How does an antibody grip a helical surface where greasy side chains sit right beside charged ones? It has to cover the first kind without stranding the second or crowding them with like charges. That is the problem posed by this site on a DUF3310 domain-containing protein from Sporolactobacillus shoreae. All the structures and binding changes here are computed predictions, not observations.

The target: MKTDISAPSYYTSGSIETWDFIIDKHLDFLEGNIVKYVVRWKEKNGVEDLKKARVYLDKLIKEAEKVGDGS

The starting antibody Fv: VH: EVQLVESGGNLVQPGGSLRLSCEVSGFDITTYAMSWVRQAPGQGLEWLSIILDEDDIFYAESVKDRFTISRPDSKNTLYLQMNSLRAEDTGTYFCARNSRRRITEMDVWGQGTTVTVSS VL: DIQMTQSPSSLSASVGDRVTITCQASQDISDYLNWYQQKPGKAPKLLIYGASNLHTGVSSKFSGSGSGTHFTLTISSLQPEDIATYYCQQGLSILSSFGGGTKVEIK

Predicted complex (target, then binder):
């Protein structure tokens, strides 16, 4: 366990802590960006962040469909 | 084929500015984090900066506020703007692609471009 | 700040020798440790990611081990093409850092 998160909140913490969390949880780049935008949208860019999360989710689905189709 | 090609290294005086370019081919630059790493002559590697997307850019303390990483949407090119250059900024500058799987490992590297800061 | 300390800073060994390089982190970094090879005059090349996983196309003569704060890179049989400087890098934090490097030469 690397982090003590008793102080920071994902709404008010810098983006370093978010990416350190993403890395610690073994999320890849696409998964991490989905989580980043979903965590922050209410405090940052609202619906625009949700649209960004959707873009990354669509990319992730395409990658997952390639693996499934290849079987 | 995945390739990274740095350019823009030059001789420059202290206090000067320089812009490095890294042209990428073989992948969509917007689906990876990208880093700059430098190496002073005869010295080790020093991580300088990473761009994860337009909102998430981080710098080593040694270059914070002097260097700016950027990745304009339409160019498939990574940039490093270097201002207020000092003699200790002399070295070879590499761009690198970070892997998707663990984000911070750098799985593809360019060959580097040399910056010399000297009177 | 996570500091990475490599040892030795340089070594010289005979062709065919087993070579071990160590890397120590200032705090627990789990298995977030990567190894790079840099041959003279060349760019670094990823060898090992996640402490022990070979990157695509890397020879199985290289192996990595460790977790937490202590890590090793092993070259099973040193050859002339392995003359290089080897770097560890912690990848636990987005603010990454490298070890000081280990220069490997042949006697």
């Amino acid at each position: 366990m690397k982090t003590d998160i008793s102080a920071p909140s994902y709404y008010t913490s810098g983006s370093i802590e978010t990416w350190d969390f993403i890395i610690d949880k073994h999320l890849d780049f696409l998964e991490g960006n989905i989580v980043k935008y979903v965590v922050r949208w209410k405090e940052k860019n609202g619906v625009e962040d949700l649209k960004k999360a959707r873009v990354y989710l669509d990319k992730l689905i395409k990658e997952a469909e390639k693996v499934g189709d290849g079987s | 084929e995945v390739q990274l090609v740095e350019s823009g290294g030059n001789l420059v005086q202290p206090g000067g500015s320089l812009r490095l370019s890294c042209e990428v081919s073989g992948f969509d630059i917007t689906t990876y984090a990208m880093s700059w790493v430098r190496q002073a002559p005869g010295q080790g590697l020093e991580w300088l900066s990473i761009i994860l997307d337009e909102d998430d850019i981080f710098y080593a303390e040694s270059v914070k506020d002097r260097f700016t990483i950027s990745r304009p949407d339409s160019k498939n090119t990574l940039y490093l703007q270097m201002n207020s250059l000092r003699a200790e900024d002399t070295g070879t500058y590499f761009c690198a692609r970070n892997s998707r799987r663990r984000i911070t490992e750098m799985d593809v590297w360019g060959q580097g471009t040399t910056v010399t800061v000297s009177s | 700040d996570i500091q990475m300390t490599q040892s030795p800073s340089s070594l010289s060994a005979s062709v065919g020798d087993r070579v071990t390089i160590t890397c120590q982190a200032s705090q627990d970094i789990s298995d977030y440790l990567n190894w790079y090879q840099q041959k003279p005059g060349k760019a670094p090349k990823l060898l090992i990611y996640g402490a022990s996983n070979l990157h695509t196309g890397v020879s199985s003569k290289f192996s990595g081990s460790g977790s937490g704060t202590h890590f090793t890179l092993t070259i099973s049989s040193l050859q002339p093409e392995d003359i290089a400087t080897y770097y560890c890098q912690q990848g636990l934090s987005i603010l990454s850092s490298f070890g000081g490097g280990t220069k490997v030469e042949i006697k």

Binder residues are marked HC (heavy chain) or LC (light chain), unmarked residues belong to the target, and numbering is sequential along each chain. Each design is compared with the reference, the best design so far.

## HC 52: isoleucine

After HC L52->I, how well does the antibody bind? Better than before, by prediction, so this becomes the reference. Both side chains, in CDR-H2, pack against W19 and F29. Nearby, HC D53 gains a hydrogen bond to Y56 and HC D55 settles against Y37, though HC I103 loses touch with D28. Isoleucine branches closer to the backbone, which may seat the loop more snugly.

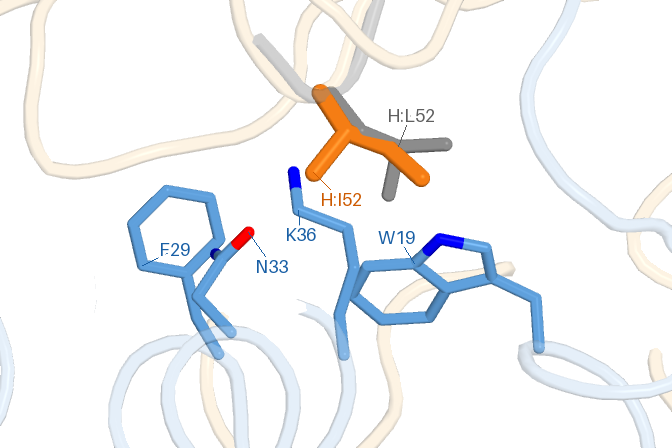
HC L52->I beside W19 and F29, with the old side chain gray, the new one orange and target residues blue. Here and below, any dashes link polar atoms that lie close in one sampled model; only those that persist from model to model count as bonds in the text.

## HC 100 and LC 93

With HC R100->P and LC S93->R, does binding drop? No, it is predicted to hold steady, and the reference stays. In CDR-H3, proline keeps the backbone hydrogen bond to F29 but gives up arginine's packing there and its salt bridge to E63. In CDR-L3, the new arginine rests against D20, which serine only grazed. A loss and a gain may be cancelling.

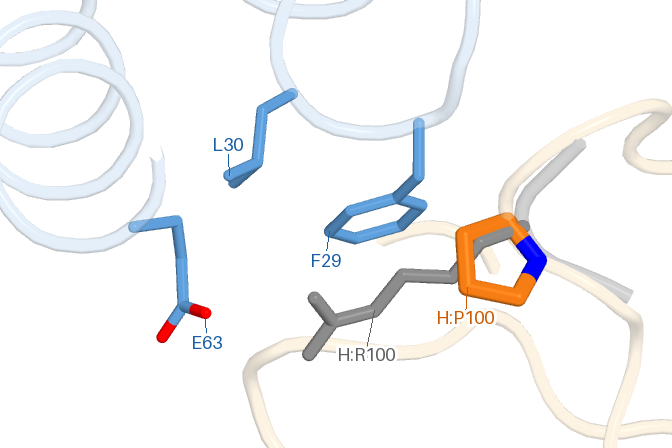
HC R100->P near F29, L30 and E63.

## HC 55: lysine

Is HC D55->K worth pursuing? No, it is expected to bind worse. The aspartate hydrogen-bonds to Y37 and forms salt bridges with R40 and K52. Lysine loses all of this and puts a positive charge near K52, a likely poor fit for this basic patch.

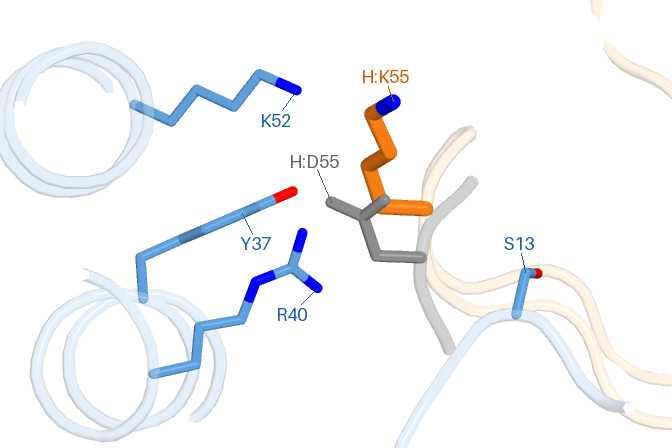
HC D55->K among Y37, R40 and K52.

## HC 31 and HC 58

How does the antibody fare with HC T31->D and HC F58->L? It is predicted to bind better, and both mutations carry forward. In CDR-H1, simple packing against K59 becomes a salt bridge. In CDR-H2, leucine touches only I16, where phenylalanine also covered G14, S15 and W19. This design alone cannot say which mutation helps.

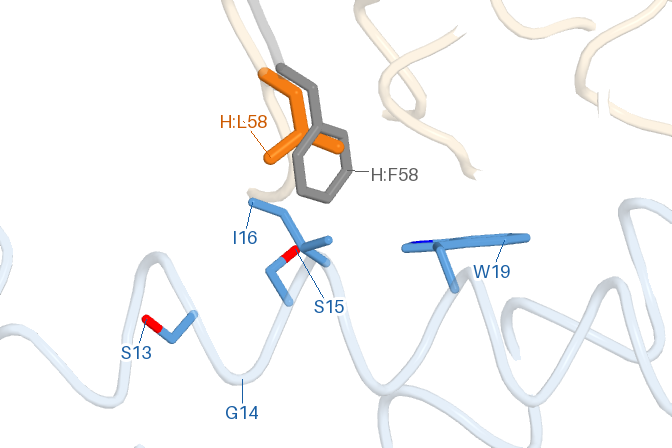
HC F58->L next to S15, I16 and W19.

## HC 100 and HC 103

Do HC R100->H and HC I103->L weaken binding? Yes, the predicted drop is large, and both are discarded. Histidine keeps its hold on F29 but loses L30 and the E63 salt bridge. Leucine still packs against W19 and I23, and adds F29. The earlier proline design also lacked that bridge yet held steady, so suspicion falls on leucine's shape, though neither mutation is isolated.

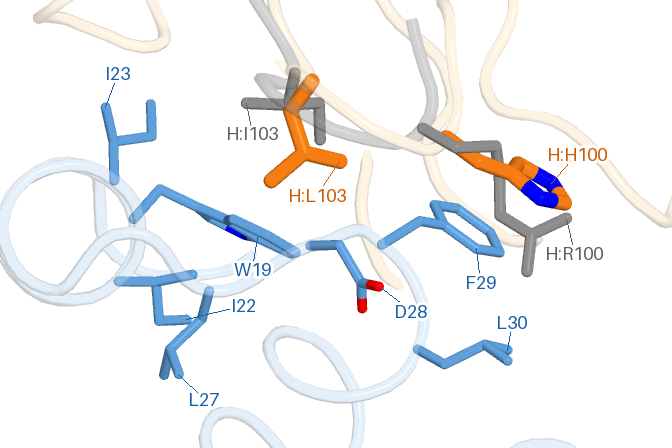
HC R100->H and HC I103->L around W19, I23, F29 and L30.

## LC 92 and LC 93

Are LC L92->Y and LC S93->R worth keeping? Yes, the pair is predicted to bind better and joins the reference. The old CDR-L3 residues only brush D20 and I23. Now tyrosine packs against D24 and hydrogen-bonds to it, while arginine forms a salt bridge with D20. LC Y32 loses a hydrogen bond to the D24 backbone, but giving both acidic side chains a partner plausibly outweighs that.

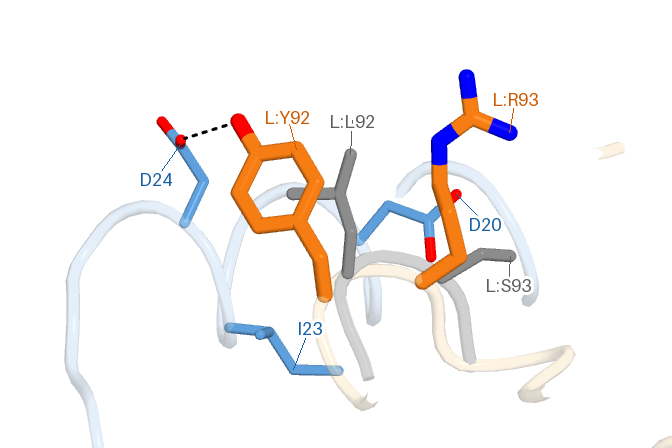
LC L92->Y and LC S93->R facing D20, I23 and D24.

## HC 58: phenylalanine

After the reversal HC L58->F, how well does the antibody bind? It is expected to do about as well as before, so leucine stays. The ring adds S15 and W19 to the I16 contact without apparent benefit. That points to HC T31->D as the likelier source of the earlier gain.

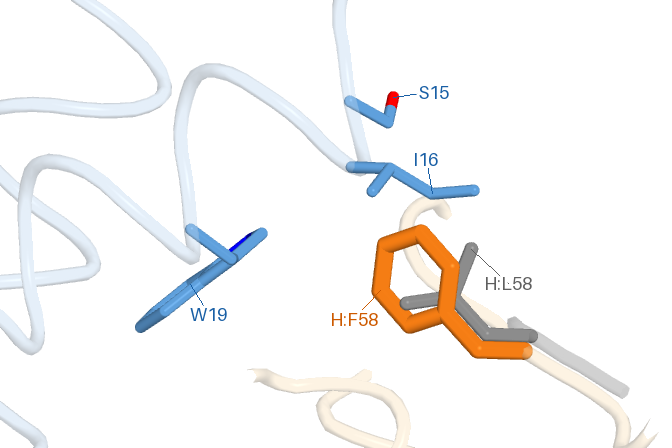
HC L58->F beside S15, I16 and W19.

## HC 52: tryptophan

Does binding fall with HC I52->W? Yes, steeply in the prediction, and isoleucine stays. Tryptophan keeps the W19 contact and reaches K36, but HC D53 loses its hydrogen bond to Y56 and HC D55 lets go of Y37. The bulky ring seems to push its polar neighbours out of place.

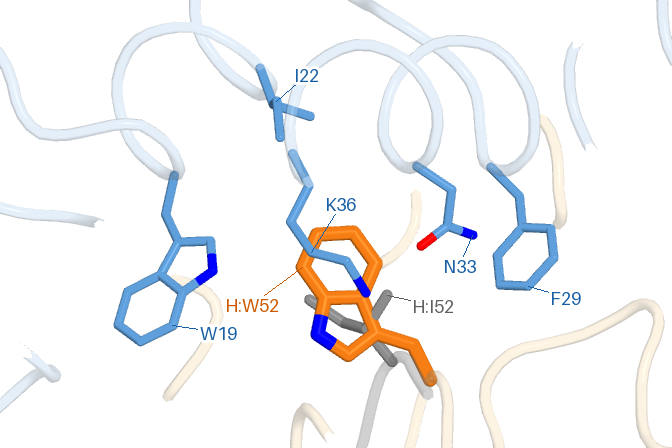
HC I52->W near W19, F29 and K36.

## HC 31: lysine

Is HC D31->K a mutation to pursue? No, it is expected to bind far worse. The K59 salt bridge disappears, and the new lysine merely skims F29. Repulsion from K59 may add to the cost.

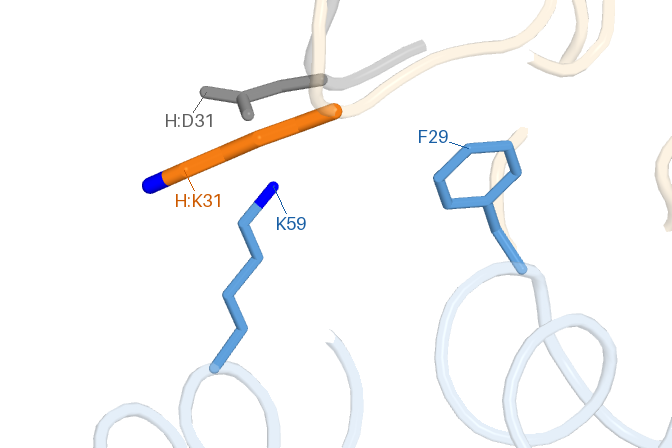
HC D31->K with F29 and K59.

## HC 55 and LC 95

What do HC D55->Q and LC L95->I do to binding? They are predicted to weaken it, so neither is kept. Glutamine hydrogen-bonds to R40 and N45 but forfeits Y37 and the salt bridges to R40 and K52. Isoleucine in CDR-L3 packs against I16 just as leucine does. The missing negative charge is the likelier culprit, in line with HC D55->K.

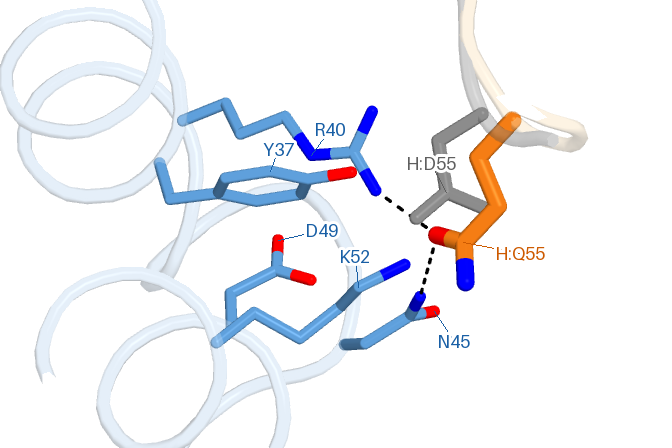
HC D55->Q among Y37, R40, N45 and K52.

## HC 33: valine

Does HC A33->V lower binding? Yes, predicted binding drops, and alanine stays. Valine in CDR-H1 packs against F29, which alanine hardly reaches, while HC D55 loses its packing on Y37. The contacts offer no clear explanation, though space may be tight here.

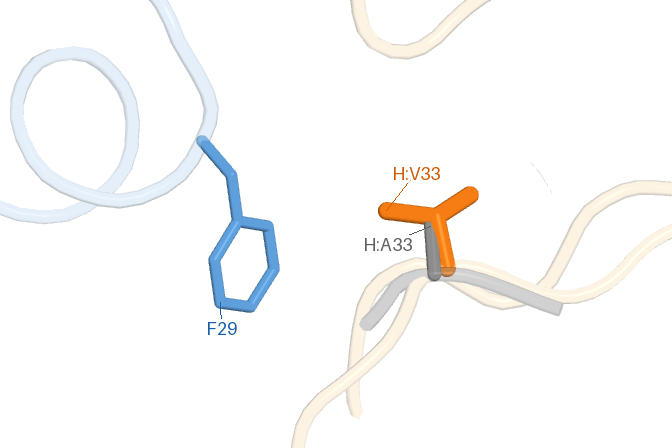
HC A33->V next to F29.

## HC 52: threonine

Is HC I52->T worth taking further? No, its predicted binding is far worse. The complex cannot be modelled with confidence, so the new contacts are unknown. Threonine branches like isoleucine but is smaller and polar, and presumably covers W19 poorly.

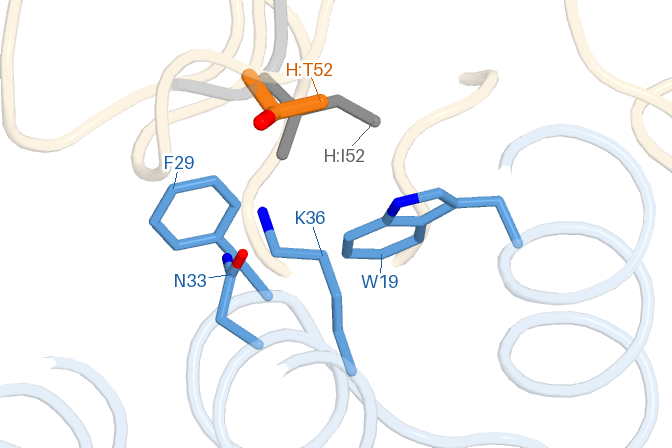
HC I52->T laid onto the reference's pose, near W19 and F29.

## HC 103 and LC 91

How well does a design with HC I103->L and LC G91->K bind? Far less well, as modelled, and both are set aside. Leucine keeps W19 and trades D28 for F29, while the CDR-L3 lysine, like glycine, scarcely meets I23. The antibody shifts on the target, and LC Y92 loses D24. Leucine at HC 103 now features in two large setbacks, but lysine's bulk could also be responsible.

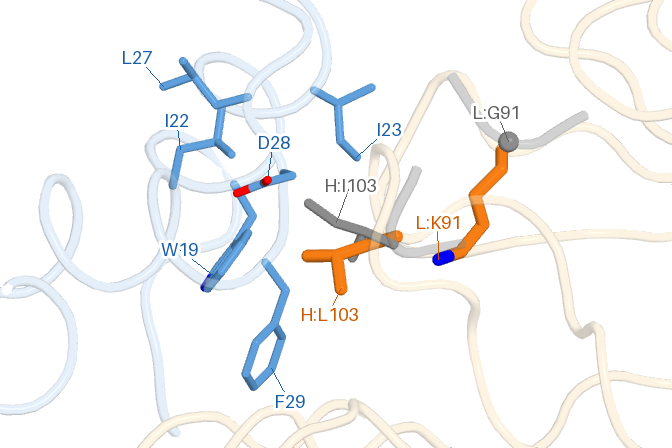
HC I103->L and LC G91->K, with W19, I23, D28 and F29.

## LC 32 and LC 95

Does binding suffer with LC Y32->K and LC L95->N? Yes, it is predicted to fall, so the reference stands. The CDR-L1 tyrosine packs against I23 and H26 and hydrogen-bonds to both, whereas lysine keeps only the I23 packing. Asparagine loses leucine's contact with I16, and LC Y92 slips off D24. Either mutation could account for the decline.

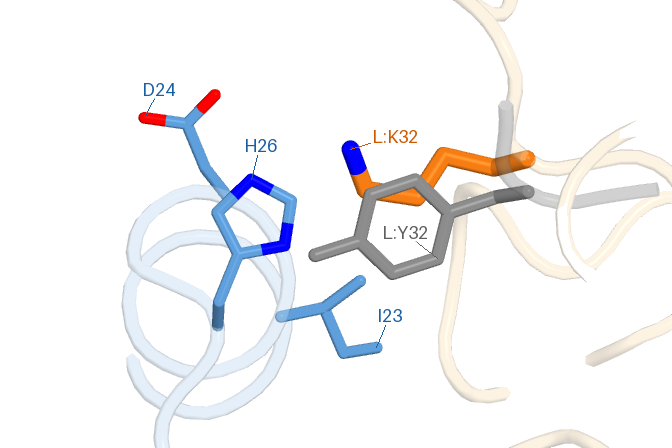
LC Y32->K beside I23, D24 and H26.

## LC 96: threonine

Does LC S96->T earn a place? Yes, it is expected to bind better and becomes the reference. Neither residue makes lasting contact with the target, and HC D55 even loses its packing on Y37, so the contacts do not explain the gain. The extra methyl group might steady CDR-L3.

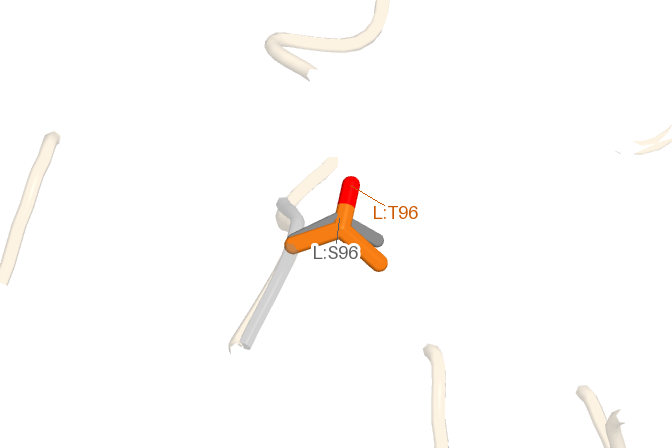
LC S96->T, with no target residue close enough to be drawn.

## HC 31: serine

After HC D31->S, how well does the antibody bind? About as well as before, by prediction, and aspartate stays. Serine gives up the K59 salt bridge and only brushes F29. The bridge therefore looks dispensable, and lysine's penalty here more likely reflects its charge or size.

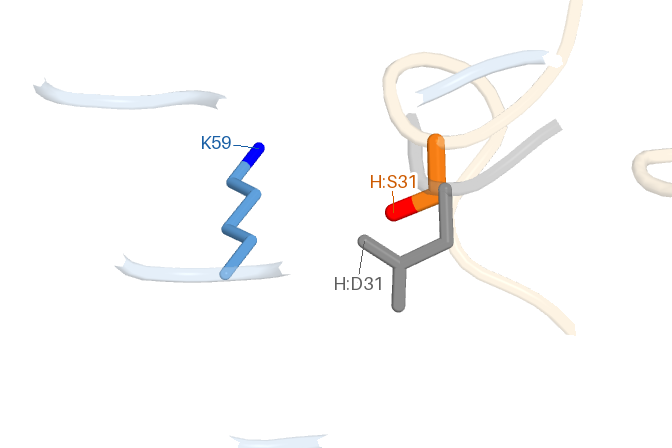
HC D31->S near K59.

## What this target wants

The best design combines HC T31->D, HC L52->I, HC F58->L, LC L92->Y, LC S93->R and LC S96->T. Its interface is modelled with confidence, and it is predicted to bind far better than the starting antibody.

Its sequence: VH: EVQLVESGGNLVQPGGSLRLSCEVSGFDITDYAMSWVRQAPGQGLEWLSIIIDEDDILYAESVKDRFTISRPDSKNTLYLQMNSLRAEDTGTYFCARNSRRRITEMDVWGQGTTVTVSS VL: DIQMTQSPSSLSASVGDRVTITCQASQDISDYLNWYQQKPGKAPKLLIYGASNLHTGVSSKFSGSGSGTHFTLTISSLQPEDIATYYCQQGYRILTSFGGGTKVEIK

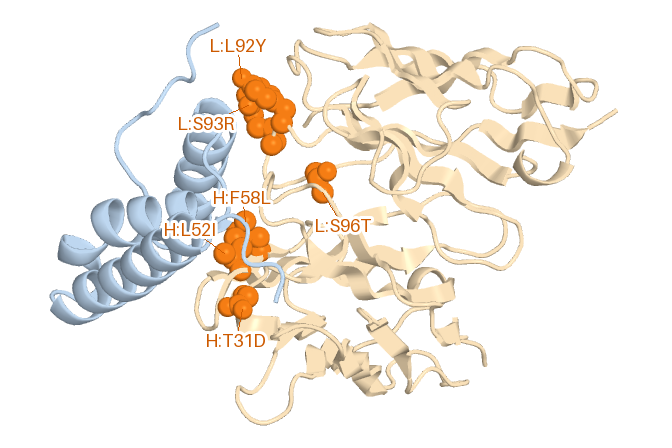
The whole final complex, with the target pale blue, the binder pale orange and the side chains that differ from the start as orange spheres.

The predictions favor closely fitted hydrophobic side chains over I16, W19 and I23, supplied by HC I52, HC I103, LC I94 and LC L95. HC 52 is especially particular: isoleucine beats leucine, while bulky tryptophan and polar threonine fare badly. HC 58 accepts leucine or phenylalanine, HC 33 prefers alanine to valine, and leucine at HC 103 is suspect.

Around that core, they favor matched charges. The acidic run from HC D53 to HC D56 meets K36, R40 and K52, although only HC D55 is tested. LC R93 and LC Y92 partner D20 and D24, LC Y32 holds I23 and H26, and HC R100 spans F29 and E63. Threonine suits LC 96 without any steady target contact.

They disfavor lysine at HC 31 or HC 55, where it faces the target's own positive charges, and extra bulk near W19 and F29 that adds a contact while disturbing its neighbours.